# Tuning a nanobody against an ASCH domain protein

The target is an ASCH domain-containing protein from a viral metagenome. Its binding site spans helices, loops and short stretches of strand, mixing hydrophobic and charged side chains.

Target sequence: MSIYEKNLSEPWFSLMHCGIKKVEGRLNKGDFANMNIGDFIIFTNNELGFERKLKIRIKHISYYDNFEIYLEKETLDRCLPTLYNIEDGLKVYYKFYSKSDELEYKIKAFTFAV

Starting nanobody: QVQLQESGGGLVMTGGSLRLSCAVSGRIGDSFIMAWFRQAPGKEREFVSGMLLFGGTIYSADSVKDRFTISRDKTKNTVYLQMNSLKPEDTAVYYCAALLPAFDTNPYNPKQYDYWGQGTQVTVSS

Here is the predicted structure of the unmutated complex.
Amino acid sequence: MSIYEKNLSEPWFSLMHCGIKKVEGRLNKGDFANMNIGDFIIFTNNELGFERKLKIRIKHISYYDNFEIYLEKETLDRCLPTLYNIEDGLKVYYKFYSKSDELEYKIKAFTFAV
Amino acid sequence: QVQLQESGGGLVMTGGSLRLSCAVSGRIGDSFIMAWFRQAPGKEREFVSGMLLFGGTIYSADSVKDRFTISRDKTKNTVYLQMNSLKPEDTAVYYCAALLPAFDTNPYNPKQYDYWGQGTQVTVSS
């Protein structure tokens, strides 16, 4: 059982904290590739002028070939609540991930408690 | 598609006030950050003020934080910049911009913004 630390910007941090955001999707590389069911992620956010931490236990893991399939299967409401189209959802990921890395590593999706 | 259109610029005396408006065409979710940038001749665009629409978190440049206030009218789909105590150094083209946040977002960085308005000129005379 391992503990991982990651940053998460608003509004995704608060939406996850409130239980509205239920799924986190990342490239299946680095630390994420090593994460298993039962491991913990501690998300950190400092945008409100003080440090906030959210400890989440991984309940389920799914794999997808790309972010479009991931958002379709897990649904936009669970992954990126408040967005209303897949195209904006894809912009969230492609600001930081390349299409070539997406093809090479693919998507690992982490589901948290209901 | 999101489109942004600024209005409310003009000529004003030192010490005066102006309110800029940014009309948003299309649907912007509460996940966006809306911001104002400005650009004086020969200078880079600089951040002025911004707001995370979800929860209303405010970001402000130190040079304006006591004089400029960003706000939103959700029913009119419009973001405002109230500018008080204007100085000649506030003279610039003011731009409205929208940013869709991701994992590590820097709302002060103009390169991270996805949509931009055309700009409105503000001139502050002595």
């Amino acid at each position: 059982m391992s503990i991982y630390e990651k940053n998460l910007s608003e509004p995704w941090f608060s939406l996850m904290h409130c239980g509205i955001k239920k799924v986190e999707g990342r490239l299946n590389k680095g630390d994420f590739a090593n994460m298993n069911i039962g491991d913990f992620i501690i998300f950190t956010n400092n945008e409100l002028g003080f440090e906030r931490k959210l400890k989440i236990r991984i309940k389920h893991i799914s794999y997808y070939d790309n972010f479009e399939i991931y958002l379709e299967k897990e649904t936009l409401d669970r992954c990126l609540p408040t967005l209303y189209n897949i195209e904006d959802g894809l912009k969230v990921y492609y600001k930081f991930y390349s299409k070539s890395d997406e093809l090479e590593y693919k998507i690992k999706a982490f589901t948290f408690a209901v | 598609q999101v489109q942004l259109q600024e209005s409310g610029g003009g000529l004003v005396m030192t010490g005066g006030s102006l309110r800029l408006s940014c009309a948003v065409s299309g649907r912007i979710g509460d996940s966006f950050i809306m911001a104002w940038f400005r650009q004086a001749p020969g200078k880079e665009r600089e951040f002025v003020s911004g707001m995370l629409l979800f929860g209303g978190t405010i970001y402000s440049a130190d040079s304006v934080k006591d004089r400029f206030t960003i706000s939103r009218d959700k029913t009119k789909n419009t973001v405002y910049l109230q500018m008080n105590s204007l100085k000649p150094e506030d003279t610039a083209v003011y731009y409205c911009a929208a940013l869709l946040p991701a994992f590590d977002t820097n709302p002060y960085n103009p390169k991270q913004y996805d949509y931009w308005g055309q700009g409105t000129q503000v001139t502050v005379s002595s």

The nanobody's CDR3 lies against target S9, W12 and the helix bearing V92, K95 and F96, with CDR1 and CDR2 adding contacts around it. All structures and binding effects here are computed, with nothing measured. Each mutant is built on and compared with the baseline, the best design so far.

## 1. F103I

The predicted binding call for F103I is a large loss. In CDR3, F103 hydrogen-bonds through its backbone to target S9 and rests its ring against R26, Y93, F96 and Y97. Isoleucine may fill this aromatic pocket poorly, though the mutant has no reliable pose to inspect.

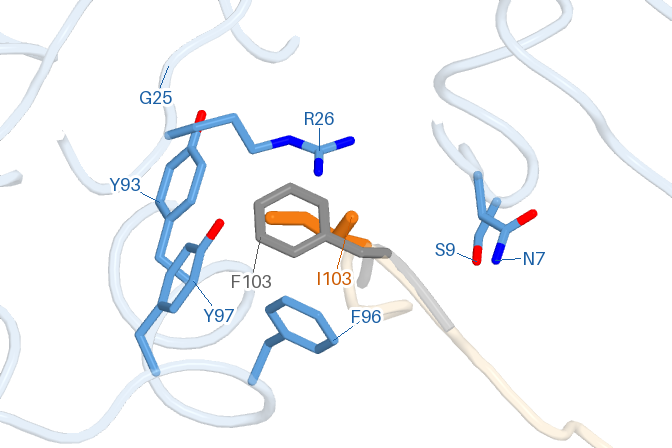
F103I near target S9, R26, Y93 and F96, with the old side chain gray, the new one orange and target residues blue. Here and below, any dashes link polar atoms that lie close in one sampled model; the description keeps to bonds found in a majority of the models.

## 2. F54D and L100F

The F54D/L100F mutant is predicted to perform far worse than the baseline. CDR2's F54 touches target P11, S14 and L15, while CDR3's L100 meets L83, D88 and V92. No dependable pose emerges, and either charge on a greasy patch or extra bulk could be responsible.

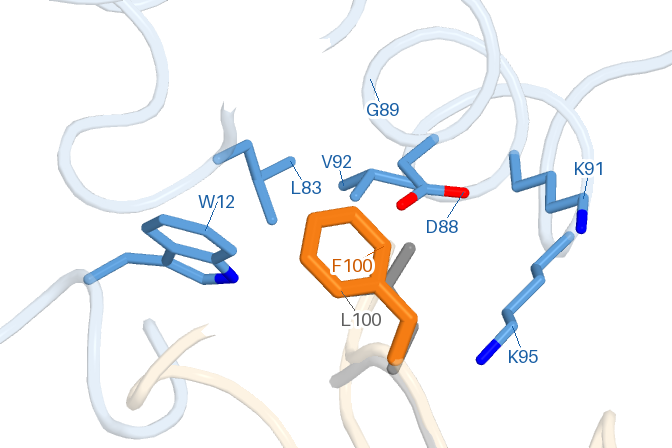
L100F overlaid on the earlier pose, near target L83, D88 and V92.

## 3. A102G and T105S

With A102G and T105S, predicted affinity improves over the baseline. In CDR3, residue 102 trades contact with target V92 and F96 for a backbone hydrogen bond to W12, while residue 105 keeps its backbone bond to S9. Binder Y59 also gains contact with target L48. Glycine may let the loop settle better, but neither replacement is tested alone. Both carry forward.

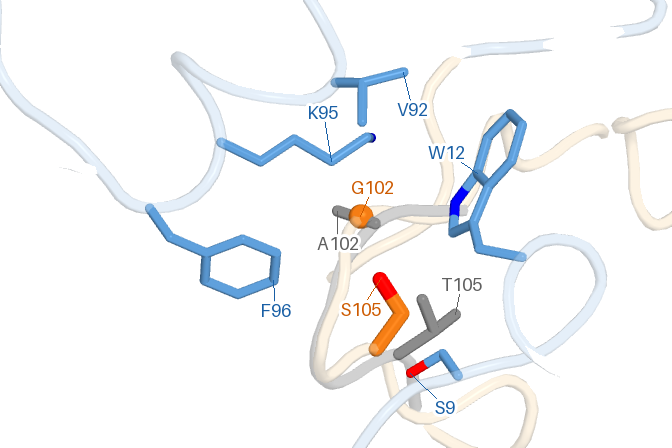
A102G and T105S near target S9, W12, V92 and F96.

## 4. G102I

With G102I installed, the nanobody is expected to be an inferior binder. Isoleucine reaches target V92 and K95 but gives up the backbone bond to W12, suggesting that backbone placement matters more here than added hydrophobic surface.

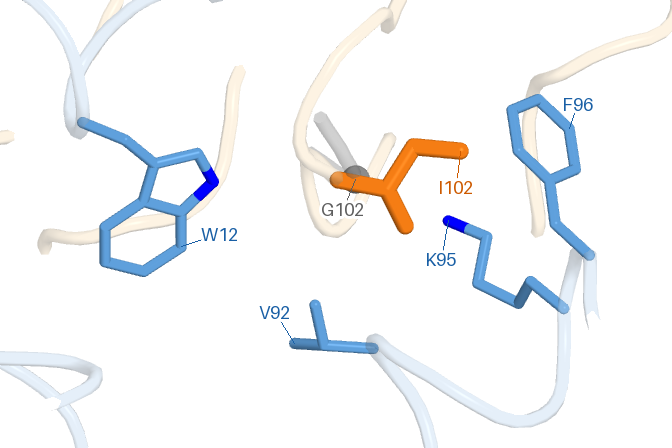
G102I beside target W12, V92 and K95.

## 5. S31Y and L99I

The computed call for S31Y with L99I is a large loss. CDR1's S31 hydrogen-bonds to target T82 and nestles against W12 and L83, where tyrosine may not fit. CDR3's L99 only grazes target K95. The mutant cannot be placed reliably, and either replacement could contribute.

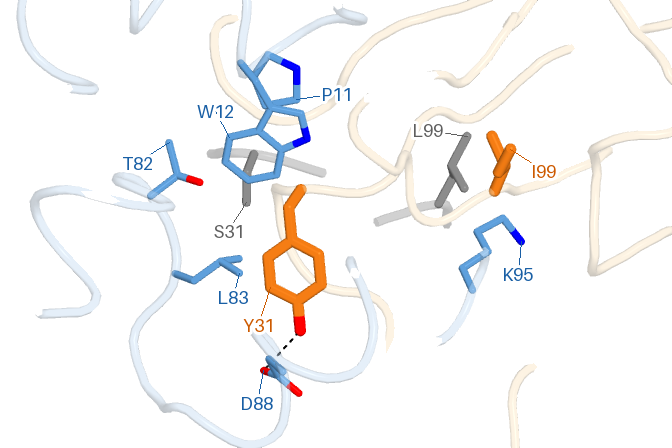
S31Y and L99I with target W12, T82, L83 and K95.

## 6. L99W

Against the target, L99W is predicted to perform far worse than the baseline. No trustworthy pose remains, which leucine's faint contact with target K95 does not explain. Perhaps leucine supports the shape of CDR3 and tryptophan disturbs it.

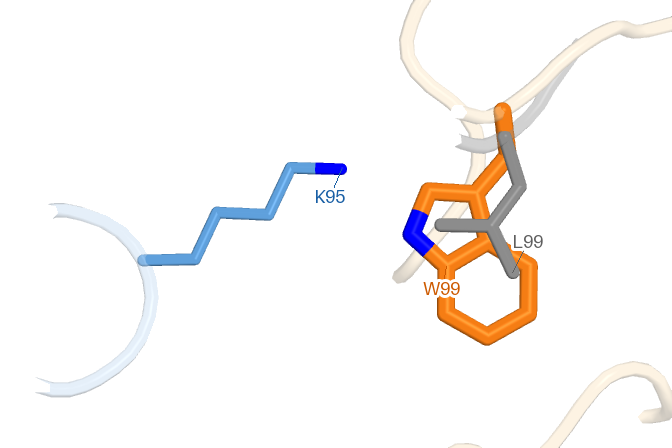
L99W beside target K95.

## 7. G102M

For G102M, modelled affinity falls far below the baseline. Methionine touches target K95 and F96, its backbone bonds to S9 in place of W12, and binder Y59 loses target L48. As with isoleucine, a side chain here seems to displace the loop.

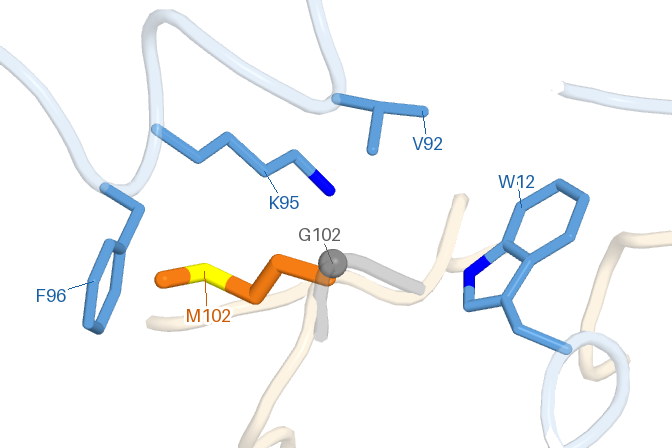
G102M near target W12, K95 and F96.

## 8. F103Q and D104Q

Installing F103Q and D104Q gives a predicted inferior binder. The pose changes: Q103 touches target W12 and V92, losing phenylalanine's contacts with L8, R26 and Y93 and its backbone bonds to S9. Binder residue 104 still touches target S9 but now bonds to N7. A polar amide probably suits the pocket poorly, although the replacements are not separated.

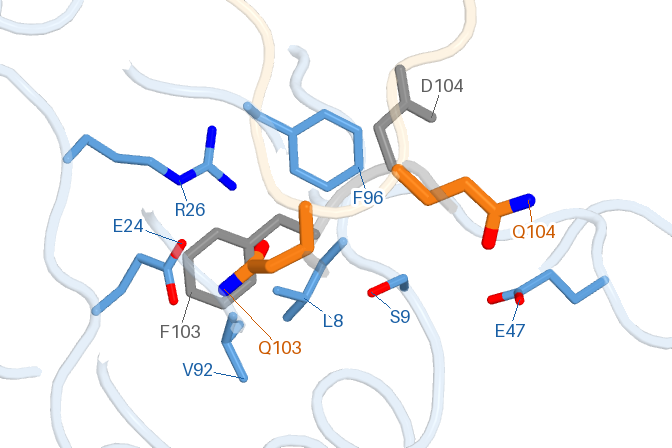
F103Q and D104Q among target L8, S9, R26 and V92.

## 9. R27K and F103S

The predicted call for R27K with F103S is a loss. CDR1's R27 just brushes target N85, and lysine finds no lasting partner. Binder S103 keeps the backbone bonds to target S9 and adds a hydrogen bond to E24, but the ring's packing disappears, as does binder Y115's bond to target K91. The emptied pocket is a plausible cause.

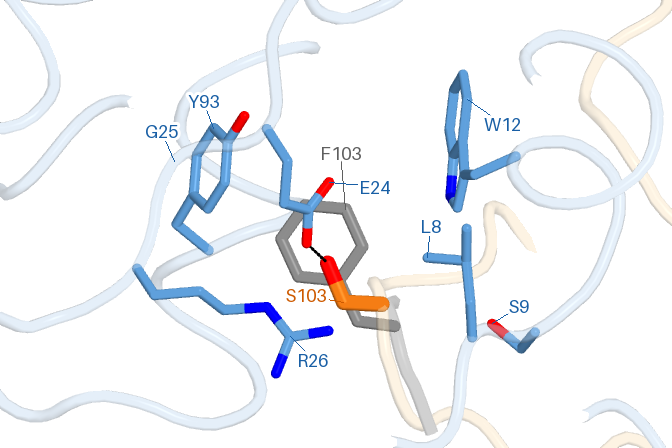
F103S near target S9, E24, R26 and Y93.

## 10. L99T

The L99T mutant is computed to perform worse than the baseline. Threonine turns a glancing contact with target K95 into a hydrogen bond, so the contacts do not explain the drop. A structural role for leucine would fit.

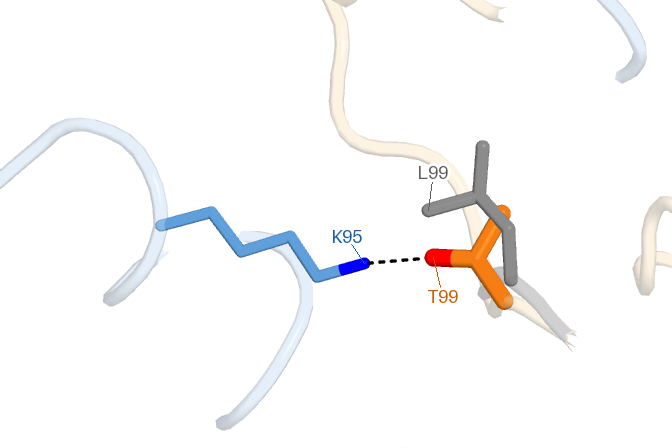
L99T beside target K95.

## 11. F103I

For F103I, now alongside G102 and S105, predicted affinity is diminished versus the baseline. Isoleucine keeps the backbone bonds to target S9 and contacts R26, Y93, F96 and Y97, but leaves L8 and V92. Binder G102 gains a bond to target S9, while binder D104 and S105 lose theirs and Y115 loses target K91. The branched side chain apparently fits at a cost to the surrounding loop.

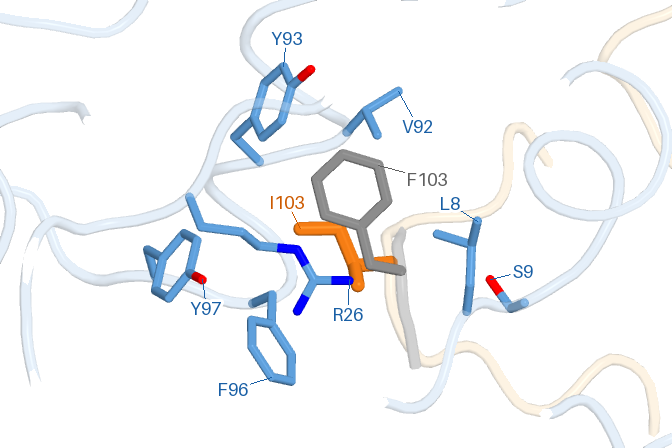
F103I among target L8, S9, R26, Y93 and F96.

## 12. F103I and D104S

With F103I and D104S installed, the nanobody is expected to be a roughly equivalent binder. I103 makes the same contacts as in mutant 11, and residue 104 swaps its backbone bond to target S9 for contact with F96. Binder Y115 again loses target K91. Since F103I alone does worse, serine appears to compensate here. The baseline stays unchanged.

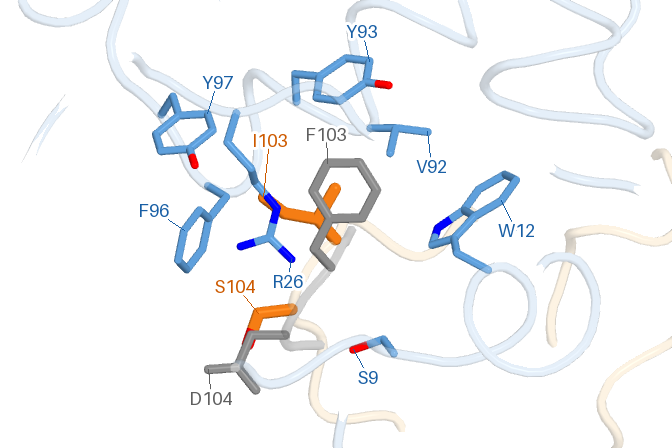
F103I and D104S near target S9, R26, Y93 and F96.

## 13. P101K and G102N

The modelled call for P101K with G102N is a large loss. CDR3's P101 sits against target E10 and P11, and both original residues bond to W12 through their backbones. Proline followed by glycine probably shapes a turn that is hard to imitate, but there is no reliable mutant pose to confirm this.

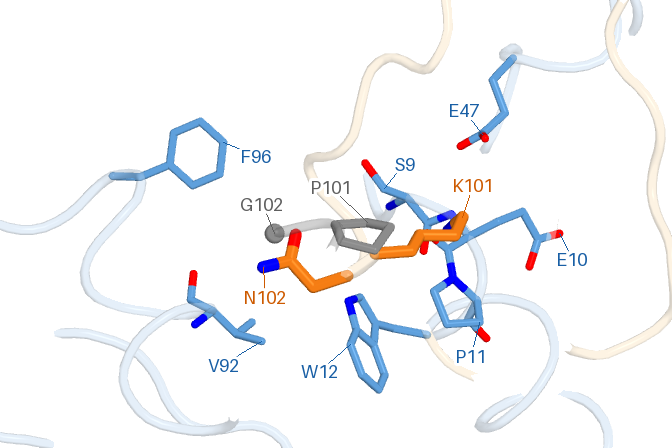
P101K and G102N overlaid on the earlier pose, near target E10, P11 and W12.

## 14. G102L and Y115D

The G102L/Y115D mutant is predicted to perform far worse than the baseline. Both CDR3 residues originally make hydrogen bonds, G102 to target W12 and Y115 to target K91. The mutant's placement is uncertain. Bulk at 102 has hurt before, though Y115D may add to the damage.

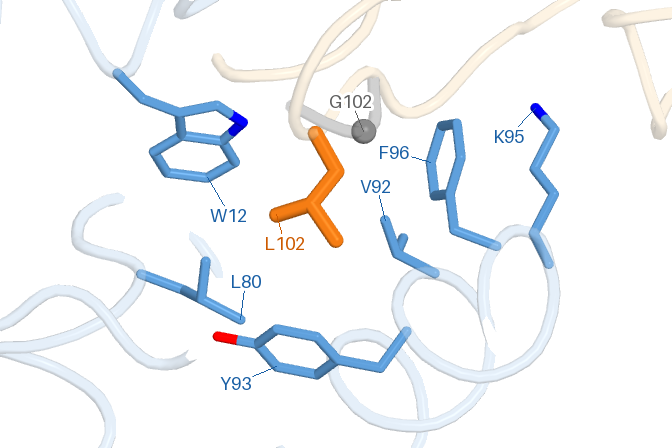
G102L among target W12, V92, K95 and F96.

## 15. S31V and P101A

With S31V and P101A, computed affinity drops sharply from the baseline. Valine lacks a hydroxyl to offer target T82, and alanine removes the rigid ring lying against target E10 and P11. Either could explain why no convincing pose is found.

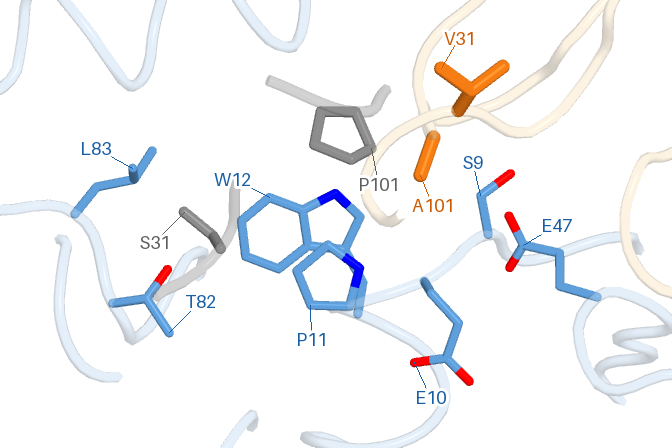
P101A and S31V near target E10, P11, W12 and T82.

## 16. D104M

Installing D104M makes a markedly inferior binder in the prediction. Methionine keeps the backbone bond to target S9 and adds contact with N7 and F96, while binder Y59 loses its hydrogen bond to target E47. A long side chain may shift the nanobody, but these contacts hardly explain so large a drop.

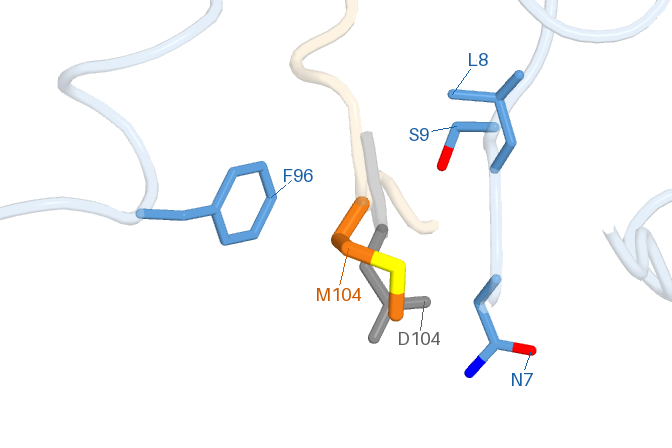
D104M beside target N7, S9 and F96.

## 17. L52I and L100I

The predicted call for L52I with L100I is a large loss. CDR2's residue 52 keeps target E10 but loses P11, and residue 100 exchanges target V92 for K91. Binder Y59 loses target E47 and L48, although binder F32 and Y115 gain target L83 and D88, respectively. Moving a branch point seems enough to spoil the fit at one or both positions.

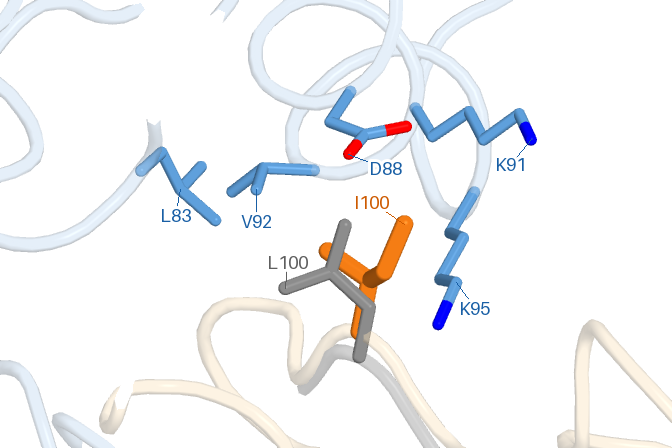
L100I near target D88, K91, V92 and K95.

## 18. F54L

Against the target, F54L is predicted to perform better than the baseline. Leucine touches target L15 just as phenylalanine does, while binder D30 loses its contact with target T82 and binder S31 its backbone bond there. The contacts leave the gain unexplained, though a smaller hydrophobe may sit more comfortably on this helix. F54L carries forward.

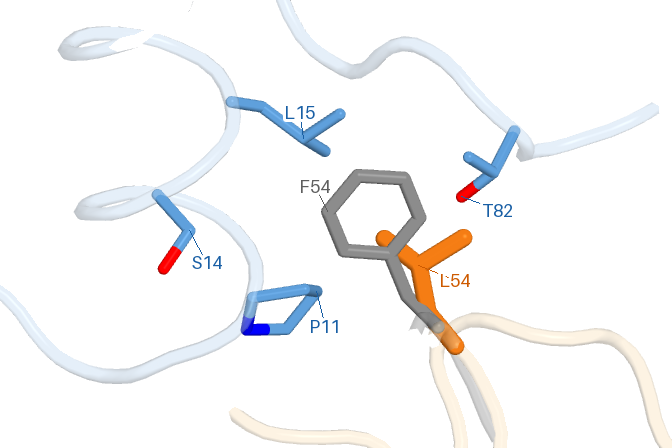
F54L near target P11, S14, L15 and T82.

## 19. L99G

For L99G, predicted affinity is greatly diminished versus the baseline. Residue 99 still only skims target K95, and binder Q112 gains a backbone bond to that lysine. However, binder Y59, P101 and Y108 lose contacts with target L48, E10 and E47, respectively. Such scattered losses suggest that leucine holds the loops in position.

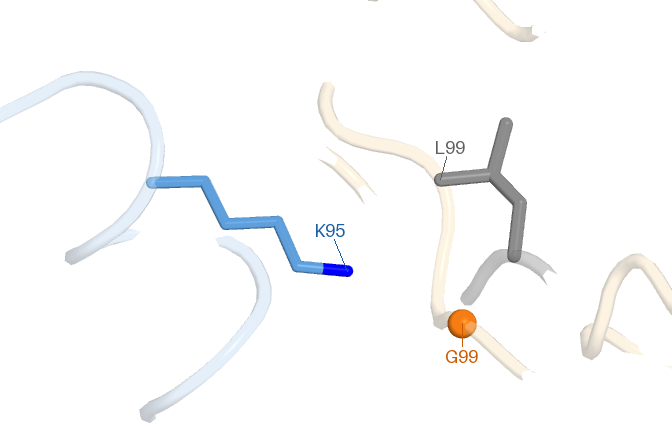
L99G beside target K95.

## What this target wants from a binder

The best design carries F54L, A102G and T105S. It is predicted to bind far better than the starting nanobody, with moderate confidence in the modelled interface.

Final sequence: QVQLQESGGGLVMTGGSLRLSCAVSGRIGDSFIMAWFRQAPGKEREFVSGMLLLGGTIYSADSVKDRFTISRDKTKNTVYLQMNSLKPEDTAVYYCAALLPGFDSNPYNPKQYDYWGQGTQVTVSS

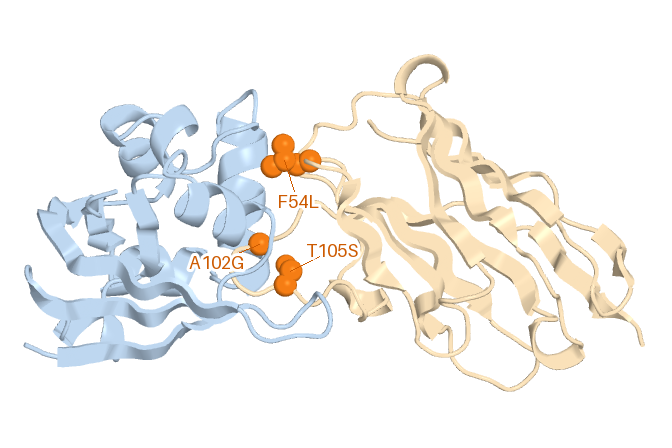
The whole final complex, with the target pale blue, the binder pale orange and the side chains changed by F54L, A102G and T105S as orange spheres.

The predictions favor a CDR3 that presents its backbone to target S9 and W12. That means proline at binder position 101, glycine at 102 (paired here with serine at 105), and phenylalanine at 103 against target L8, R26, Y93 and F96. Isoleucine at 103 keeps pace only when tested with serine at 104. Leucine is favored at 99, apparently for support, while binder L100 covers target D88 and V92 and binder D114 forms a salt bridge with target K95.

Around that core, the favored design places binder S31 against target W12, and the binder leucines at 52 and 54 against target P11 and L15. Binder Y59 and Y108 hydrogen-bond to target E47.

The predictions argue against bulk at 102, methionine at 104 and replacing L99. Polar residues at 103 and charge at 54 also fare poorly, though only tested alongside other replacements. An added contact often accompanies weaker predicted binding, so judge each replacement by what happens across the whole interface.